Editing a Minibinder Against a Bleomycin Resistance Protein

The target is a bleomycin resistance protein from Pseudomonadota: MELSPAVPILRIFSVEKAREFYLDFLGFTLDWEHRFSEDLPLYMQITRSGLRLHLSEHYGDSTPGSAVFIPTEDIDALHQELSARQYRYARPGVETLDWGKELNLTDPFGNRLRFCQQIGDA

The starting design is a helical minibinder of 73 residues: QSMEETIRKAARYALREPLESVAQFLAFAYADQGGEEDMEDVKRRALEGMRRLREEGVTDYEAYLAWLREFFQ

Backbone model:
Amino acid sequence: MELSPAVPILRIFSVEKAREFYLDFLGFTLDWEHRFSEDLPLYMQITRSGLRLHLSEHYGDSTPGSAVFIPTEDIDALHQELSARQYRYARPGVETLDWGKELNLTDPFGNRLRFCQQIGDA
Amino acid sequence: QSMEETIRKAARYALREPLESVAQFLAFAYADQGGEEDMEDVKRRALEGMRRLREEGVTDYEAYLAWLREFFQ
């Protein structure tokens, strides 16, 4: 019996700000979005490479300020990519730790993305 | 989005959501309006204030609304 990789669900408070951060800055692709009517909470799936996330305006789907640990092959390459893009609210930095290199980002809603190139993954 | 709409939205959230979630929304709203205070500090202040209201037995929409108007002063 096999399970597929988990899909983290992150709480958002603004679809526009989510699109700026995840689509425009981080380069995710919007796969689909759903709401039952224009006045109801939006739910969407975004992907980049093998990473799939759900973003939800619905209060019952996730606790705001959640953290996601994201194994990453090349943190320096990711840092270079993000540094070349214009996002006025964040300046990502790389930290070298005992277990690898990390690039930590906080989205506009307080959700934390921890990209990590782990030592020994080679 | 106006300050009044934000305050009303937060008050509605406070009736249904854990106060930590409401505090996170308030931190977002503060930063979105150009606030300079660190988001984690805003969240902590908001959470402490709303928890104090609940400890005093004040848990209705109008009470949260009144508190929120003072919070954004």

The site on the target is built largely from loops, which supply Phe13, Ser14, Glu57, Tyr59, Pro64, Arg88, Tyr89, Pro108 and Phe109. Its strands add Arg11, Thr106, Asp107 and Gly110, and a helix adds Val15, Glu16, Lys17 and Phe21. Every structure and every effect on binding here is computed rather than measured. The starting design, which has no reliably predicted position on the target, is our first running best.

1. What happens with p.Phe28Arg, which trades an aromatic ring in the binder's second helix for a positive charge? Predicted binding stays about the same, and the edit is dropped. Neither design can be placed with confidence, so we have no contacts to interpret.

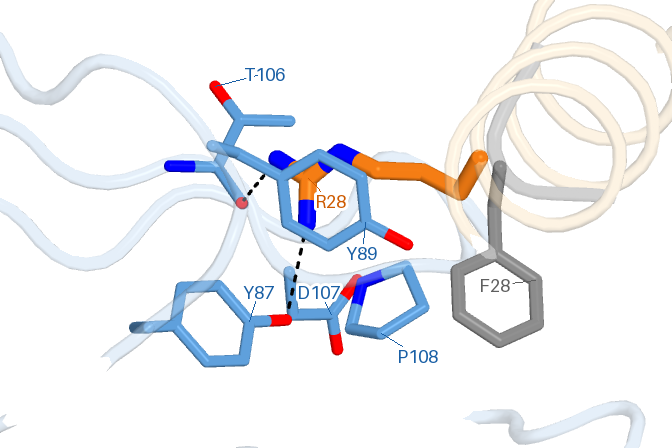
The edit p.Phe28Arg is shown with the old binder laid onto the new pose, the old side chain gray, the new one orange, and target Tyr87, Tyr89, Thr106, Asp107 and Pro108 blue. Dashes in these pictures mark polar contacts in a single prediction; the description keeps to bonds found in a majority of the models.

2. What about p.Lys9Leu in the first helix together with p.Ser21Leu and p.Gln24Ser in the second, replacing three polar residues whose partners are unknown? This variant is expected to be a weaker binder than the start. Its placement is still uncertain, and we cannot assign the loss to any one edit.

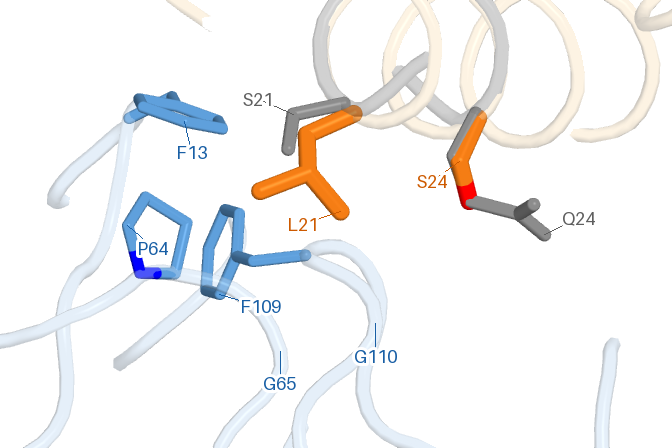
The edits p.Ser21Leu and p.Gln24Ser appear with target Phe13, Pro64, Gly65, Phe109 and Gly110.

3. How does a neutral amide fare in place of the ring, as p.Phe28Gln? Expected binding hardly moves, so the start remains the running best. Again there is no dependable picture of the interface to reason from.

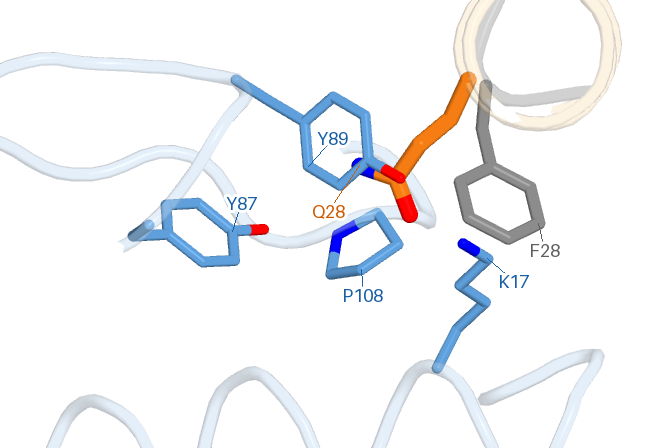
The edit p.Phe28Gln appears with target Lys17, Tyr87, Tyr89 and Pro108.

4. What if p.Glu17Lys reverses a charge in the loop between the binder's first two helices? The prediction is a weaker binder, and we set it aside. A positive charge may be unwelcome here, though there are no trustworthy contacts to show why.

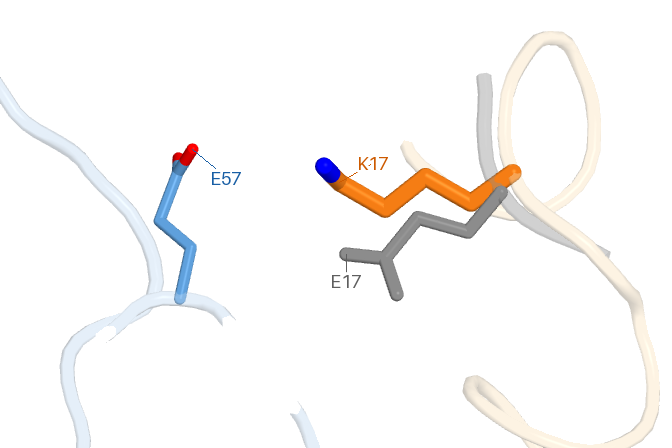
The edit p.Glu17Lys is drawn with target Glu57.

5. And if p.Glu17Asp keeps that negative charge but shortens the side chain by one carbon? We get a stronger predicted binder, which becomes the running best. The design now takes a definite position, with its Asp17 forming a salt bridge to target Arg11 and resting against target Phe13 and Tyr59. Since glutamate carries the same charge, geometry is the likely reason: aspartate may hold its carboxylate at a more suitable distance, with less flexibility to give up.

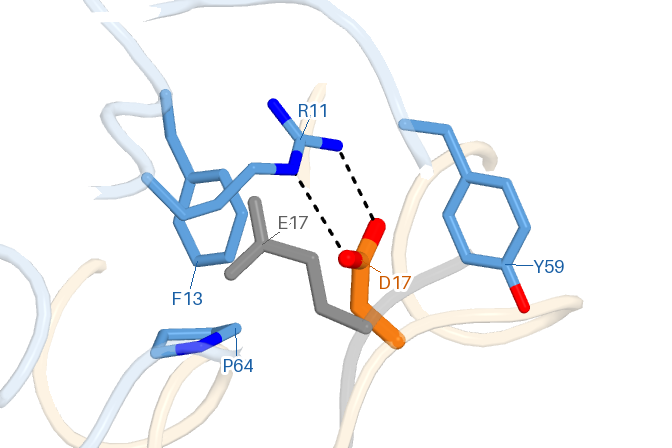
The edit p.Glu17Asp is shown with target Arg11, Phe13, Tyr59 and Pro64.

6. Binder Ser21 lies against target Phe13 and Pro64 and hydrogen bonds to the backbone of target Phe109, so what follows from p.Ser21Gln? The variant is expected to bind more weakly and is dropped. It no longer has a reliable placement, which suggests that glutamine is too long for this space.

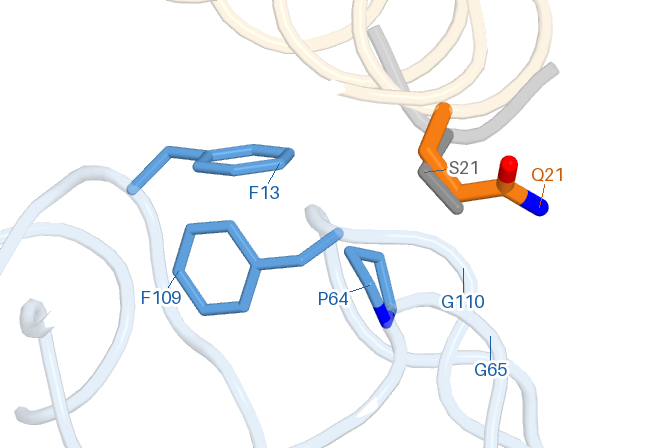
The edit p.Ser21Gln appears with target Phe13, Pro64, Gly65, Phe109 and Gly110.

7. What if p.Ser21Ala instead removes the hydroxyl from that serine? Predicted binding is essentially unchanged, and the running best keeps serine. Alanine still touches target Phe13 and Pro64, although the hydrogen bond goes, as does a contact between binder Met39 and target Tyr89. Set beside the glutamine result, this suggests that small size matters more here than hydrogen bonding.

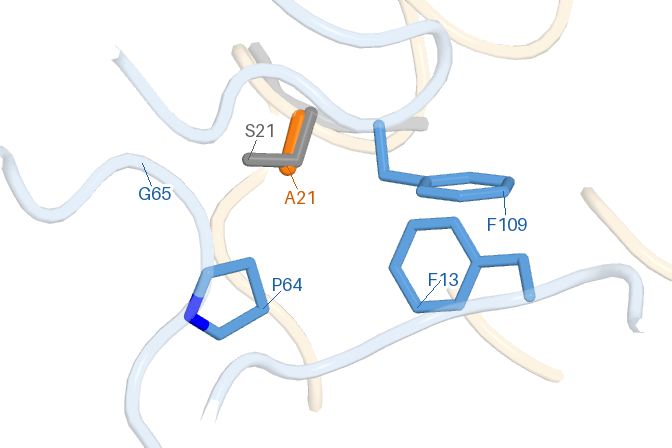
The edit p.Ser21Ala appears with target Phe13, Pro64, Gly65 and Phe109.

8. Binder Phe28 touches target Tyr87, Tyr89 and Pro108, while binder Gln33 in the second helix and Trp67 in the fourth make no consistent contact with the target. What do p.Phe28Leu, p.Gln33Asp and p.Trp67Tyr do together? They give a stronger expected binder, and all three are carried forward. Binder Leu28 meets target Lys17, Tyr89 and Pro108, and binder Lys9 gains a hydrogen bond to the backbone of target Phe13. Leucine may fit more comfortably, or the other edits may act through the binder's fold or charge; we cannot separate them.

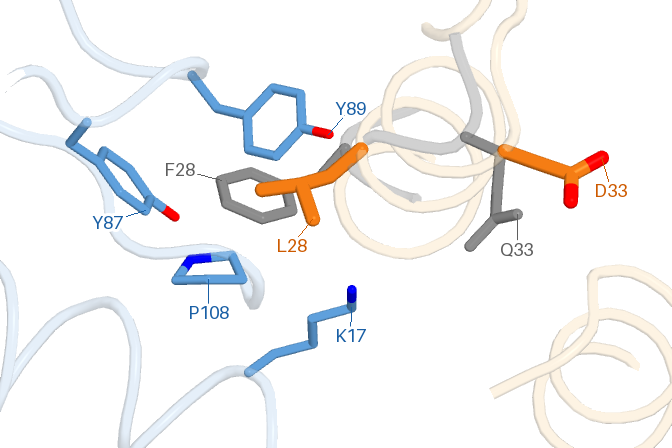
The edits p.Phe28Leu and p.Gln33Asp are drawn with target Lys17, Tyr87, Tyr89 and Pro108.

9. In the second helix, binder Phe25 sits against target Phe13 and Phe109, and its backbone hydrogen bonds to that of target Pro108. What would you expect of p.Phe25Arg? A far weaker binder is predicted, and the edit is discarded. The complex loses its defined arrangement, plausibly because a charged group that prefers water is a poor substitute for a ring among rings.

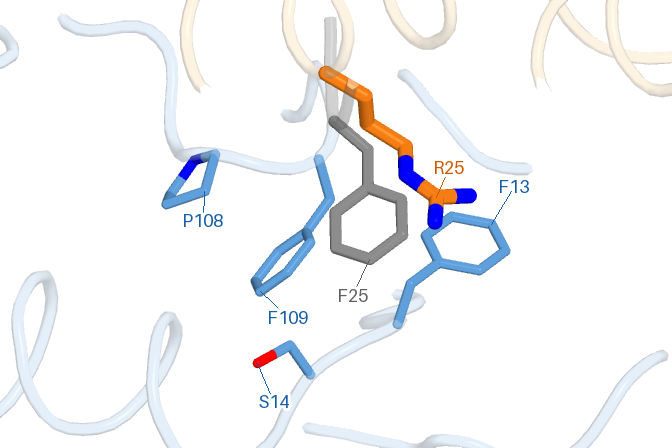
The edit p.Phe25Arg is shown with target Phe13, Ser14, Pro108 and Phe109.

10. Binder Lys9 bonds to the backbone of target Phe13, and binder Arg16, in the loop, leans on target Tyr59. How do p.Lys9Leu and p.Arg16Gln fare alongside p.Phe25Tyr, which adds a hydroxyl to the ring we just met? Binding is expected to weaken, so the running best stands. On the binder, Leu9 loses hold of the target, Gln16 keeps the old contact, and Tyr25 keeps its partners while adding target Ser14. The lost hydrogen bond or the cost of burying a hydroxyl could contribute, but neither is isolated.

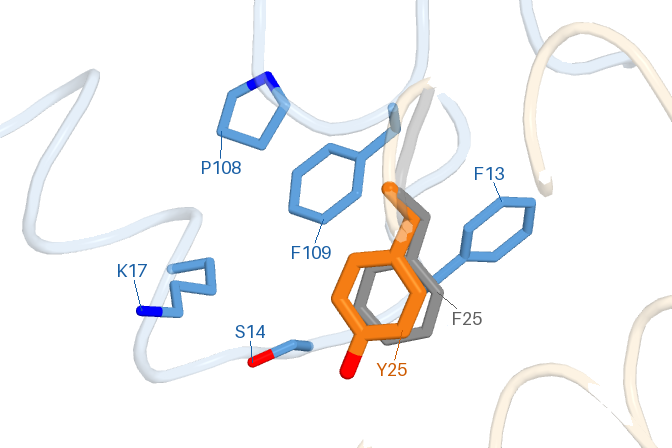
The edit p.Phe25Tyr is shown with target Phe13, Ser14, Lys17, Pro108 and Phe109.

11. Binder Arg16 touches target Tyr59, binder Pro18 touches target Thr63 and Pro64, and binder Leu28 touches target Lys17, Tyr89 and Pro108. Where do p.Arg16Glu, p.Pro18Asp and p.Leu28Phe take us? They lead to a much weaker predicted binder with no dependable placement, and none is kept. An earlier running best docked with Phe28, so suspicion falls on the loop, which loses a rigid proline and now has three acids in a row. That remains an inference.

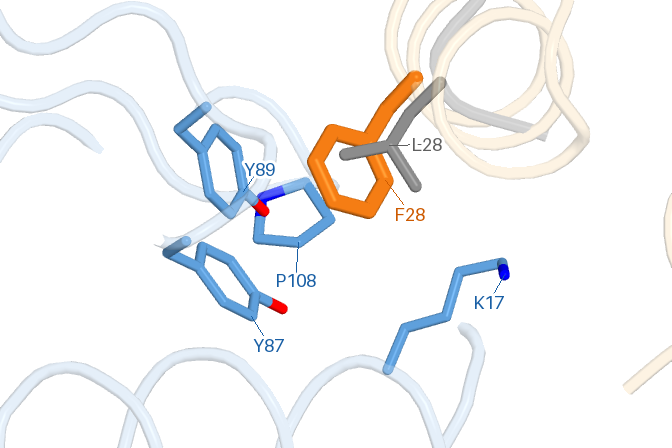
The edit p.Leu28Phe appears with target Lys17, Tyr87, Tyr89 and Pro108.

12. What does p.Arg16Lys do alone, exchanging one long, positive side chain for another beside target Tyr59? The two designs are expected to bind about equally, and arginine stays. Lysine touches the same tyrosine, so the contact apparently does not need arginine's particular head group.

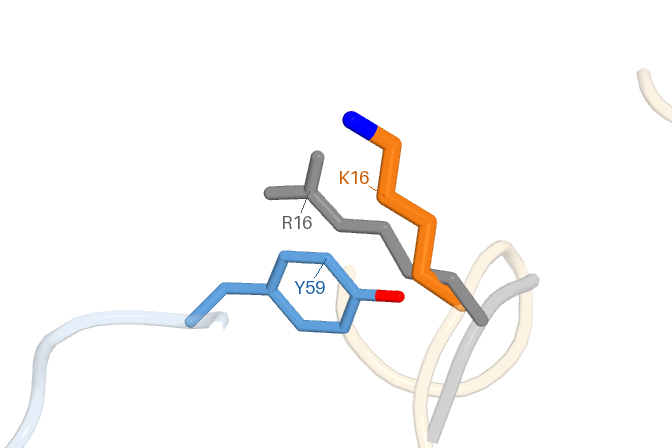
The edit p.Arg16Lys is drawn with target Tyr59.

13. Binder Asp17 pairs with target Arg11, binder Pro18 meets target Thr63 and Pro64, and binder Met39, in the third helix, touches target Tyr89. What comes of p.Asp17Glu, p.Pro18Leu and p.Met39Ser? Predicted binding falls sharply, the placement becomes uncertain, and the variant is dropped. Restoring glutamate undoes the edit isolated in variant 5 and probably explains part of the loss, though the other two may add to it.

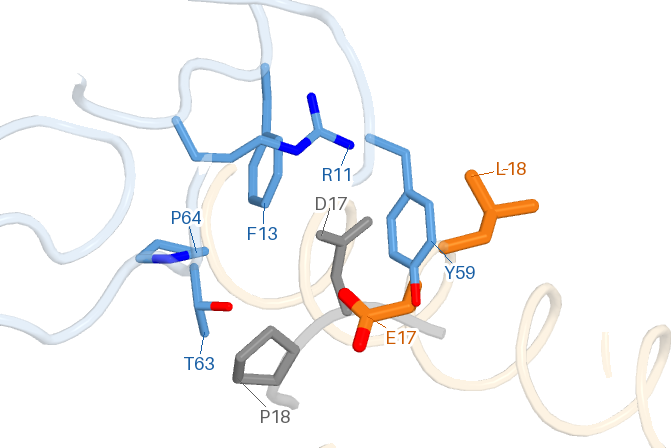
The edits p.Asp17Glu and p.Pro18Leu appear with target Arg11, Phe13, Tyr59, Thr63 and Pro64.

14. With binder Leu28 lying against target Lys17, Tyr89 and Pro108, what do you make of p.Leu28Arg? It is expected to give a stronger binder, and this becomes the running best. Arginine keeps contact with target Tyr89 and Pro108 while hydrogen bonding to target Tyr87 and the backbone of target Thr106. Its long stem seems to do leucine's job while its tip reaches polar partners. Arginine here made no difference in variant 1, perhaps because that binder lacked Asp17 and a settled position from which to form such bonds.

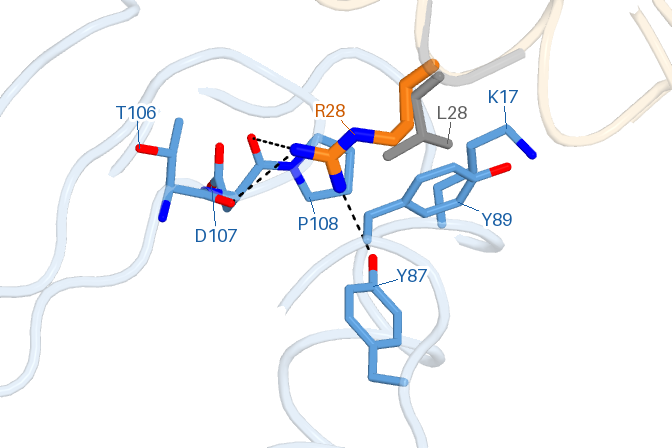
The edit p.Leu28Arg is shown with target Lys17, Tyr87, Tyr89, Thr106, Asp107 and Pro108.

15. Binder Lys9 still hydrogen bonds to the backbone of target Phe13, so how does p.Lys9Arg, with the same charge, compare? The variant is predicted to be a far weaker binder, and lysine stays. Arginine gives up the backbone bond and forms a salt bridge with target Glu57. Its bulkier tip may fit poorly, but the contacts do not readily explain so large a loss.

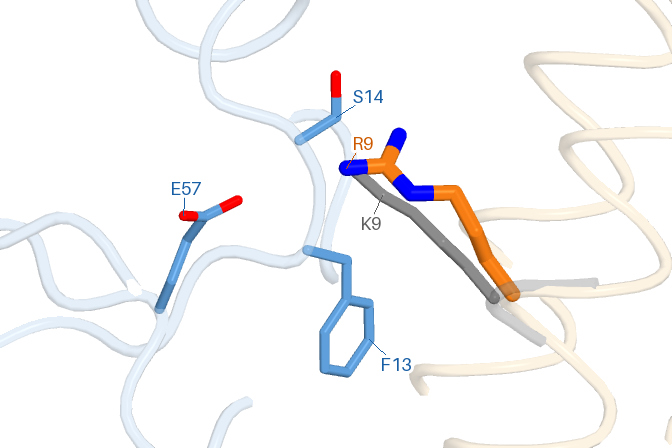
The edit p.Lys9Arg is drawn with target Phe13, Ser14 and Glu57.

16. Binder Gln24, in the second helix, touches target Phe109 and hydrogen bonds to the backbone of target Asp107. What happens with p.Gln24Tyr? A far stronger binder is expected, and the edit joins the running best. Tyrosine spreads across target Thr106, Pro108, Phe109 and Gly110, and covering this turn with a broad ring probably outweighs the lost bond. Other contacts shift too: binder Gln1 reaches target Lys17, binder Arg28 leaves target Tyr89, and hydrogen bonds disappear from binder Lys9 to target Phe13 and from the backbone of binder Ala31 to target Arg88.

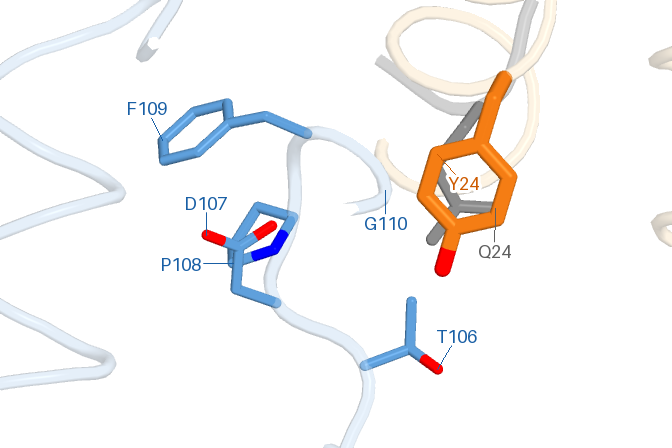
The edit p.Gln24Tyr appears with target Thr106, Asp107, Pro108, Phe109 and Gly110.

17. Binder Phe25 now contacts target Phe13, Ser14 and Phe109, so what does a negative charge do there, as p.Phe25Glu? Expected binding is much weaker, and the edit is dropped. As with arginine, no reliable placement survives, suggesting that this aromatic patch tolerates neither sign of charge.

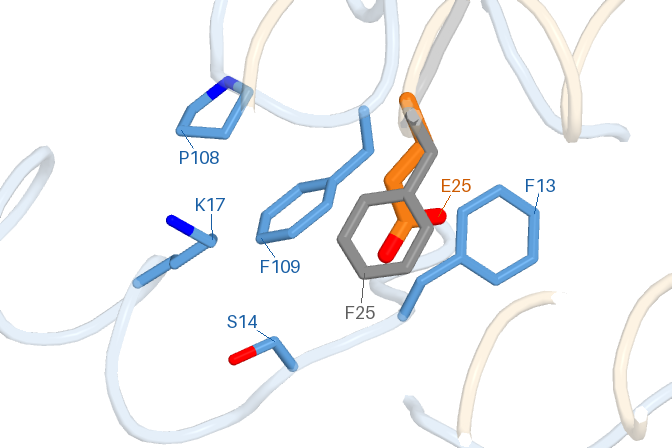
The edit p.Phe25Glu is shown with target Phe13, Ser14, Lys17, Pro108 and Phe109.

The best design overall is variant 16, which differs from the start by p.Glu17Asp, p.Gln24Tyr, p.Phe28Arg, p.Gln33Asp and p.Trp67Tyr. It has a confidently modelled interface and is expected to be a far stronger binder than the start.

Its sequence is: QSMEETIRKAARYALRDPLESVAYFLARAYADDGGEEDMEDVKRRALEGMRRLREEGVTDYEAYLAYLREFFQ

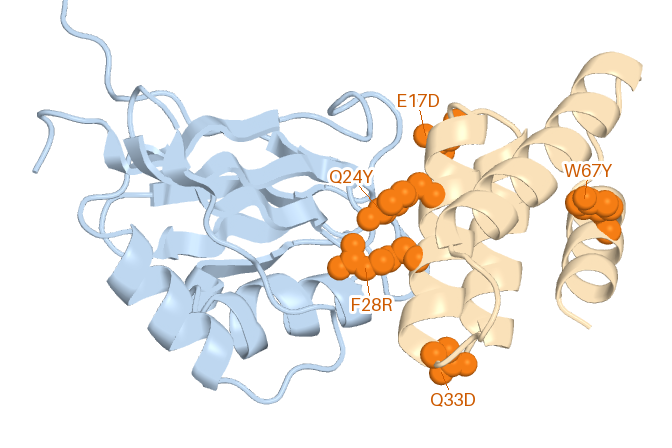
The whole final complex is shown with the target pale blue, the binder pale orange, and the side chains that differ from the start as orange spheres.

So what does this target want from a binder? The predictions favor an interface carried by the second helix and the loop before it. In that loop they favor aspartate at position 17, paired with target Arg11, while either arginine or lysine serves at 16, against target Tyr59. Keeping binder Pro18 beside target Pro64 seems prudent, although it is never changed alone.

Along the helix, they favor a small residue at 21, tyrosine at 24 over the target's Thr106 to Gly110 turn, phenylalanine at 25 against target Phe13 and Phe109, and arginine at 28, which in the final model bonds to the backbones of target Thr106 and Asp107. Around this core, binder Lys9 ends up paired with target Glu16. Binder Gln1, Tyr13 and Asp32 meet target Ser14, Phe13 and Tyr89 respectively, though their importance is untested.

The predictions argue against a charge at binder position 25, bulk at 21, glutamate or lysine at 17, and arginine at 9. They favor attention to length and shape as well as charge, since neither a conserved charge nor a new salt bridge guarantees that predicted binding will hold.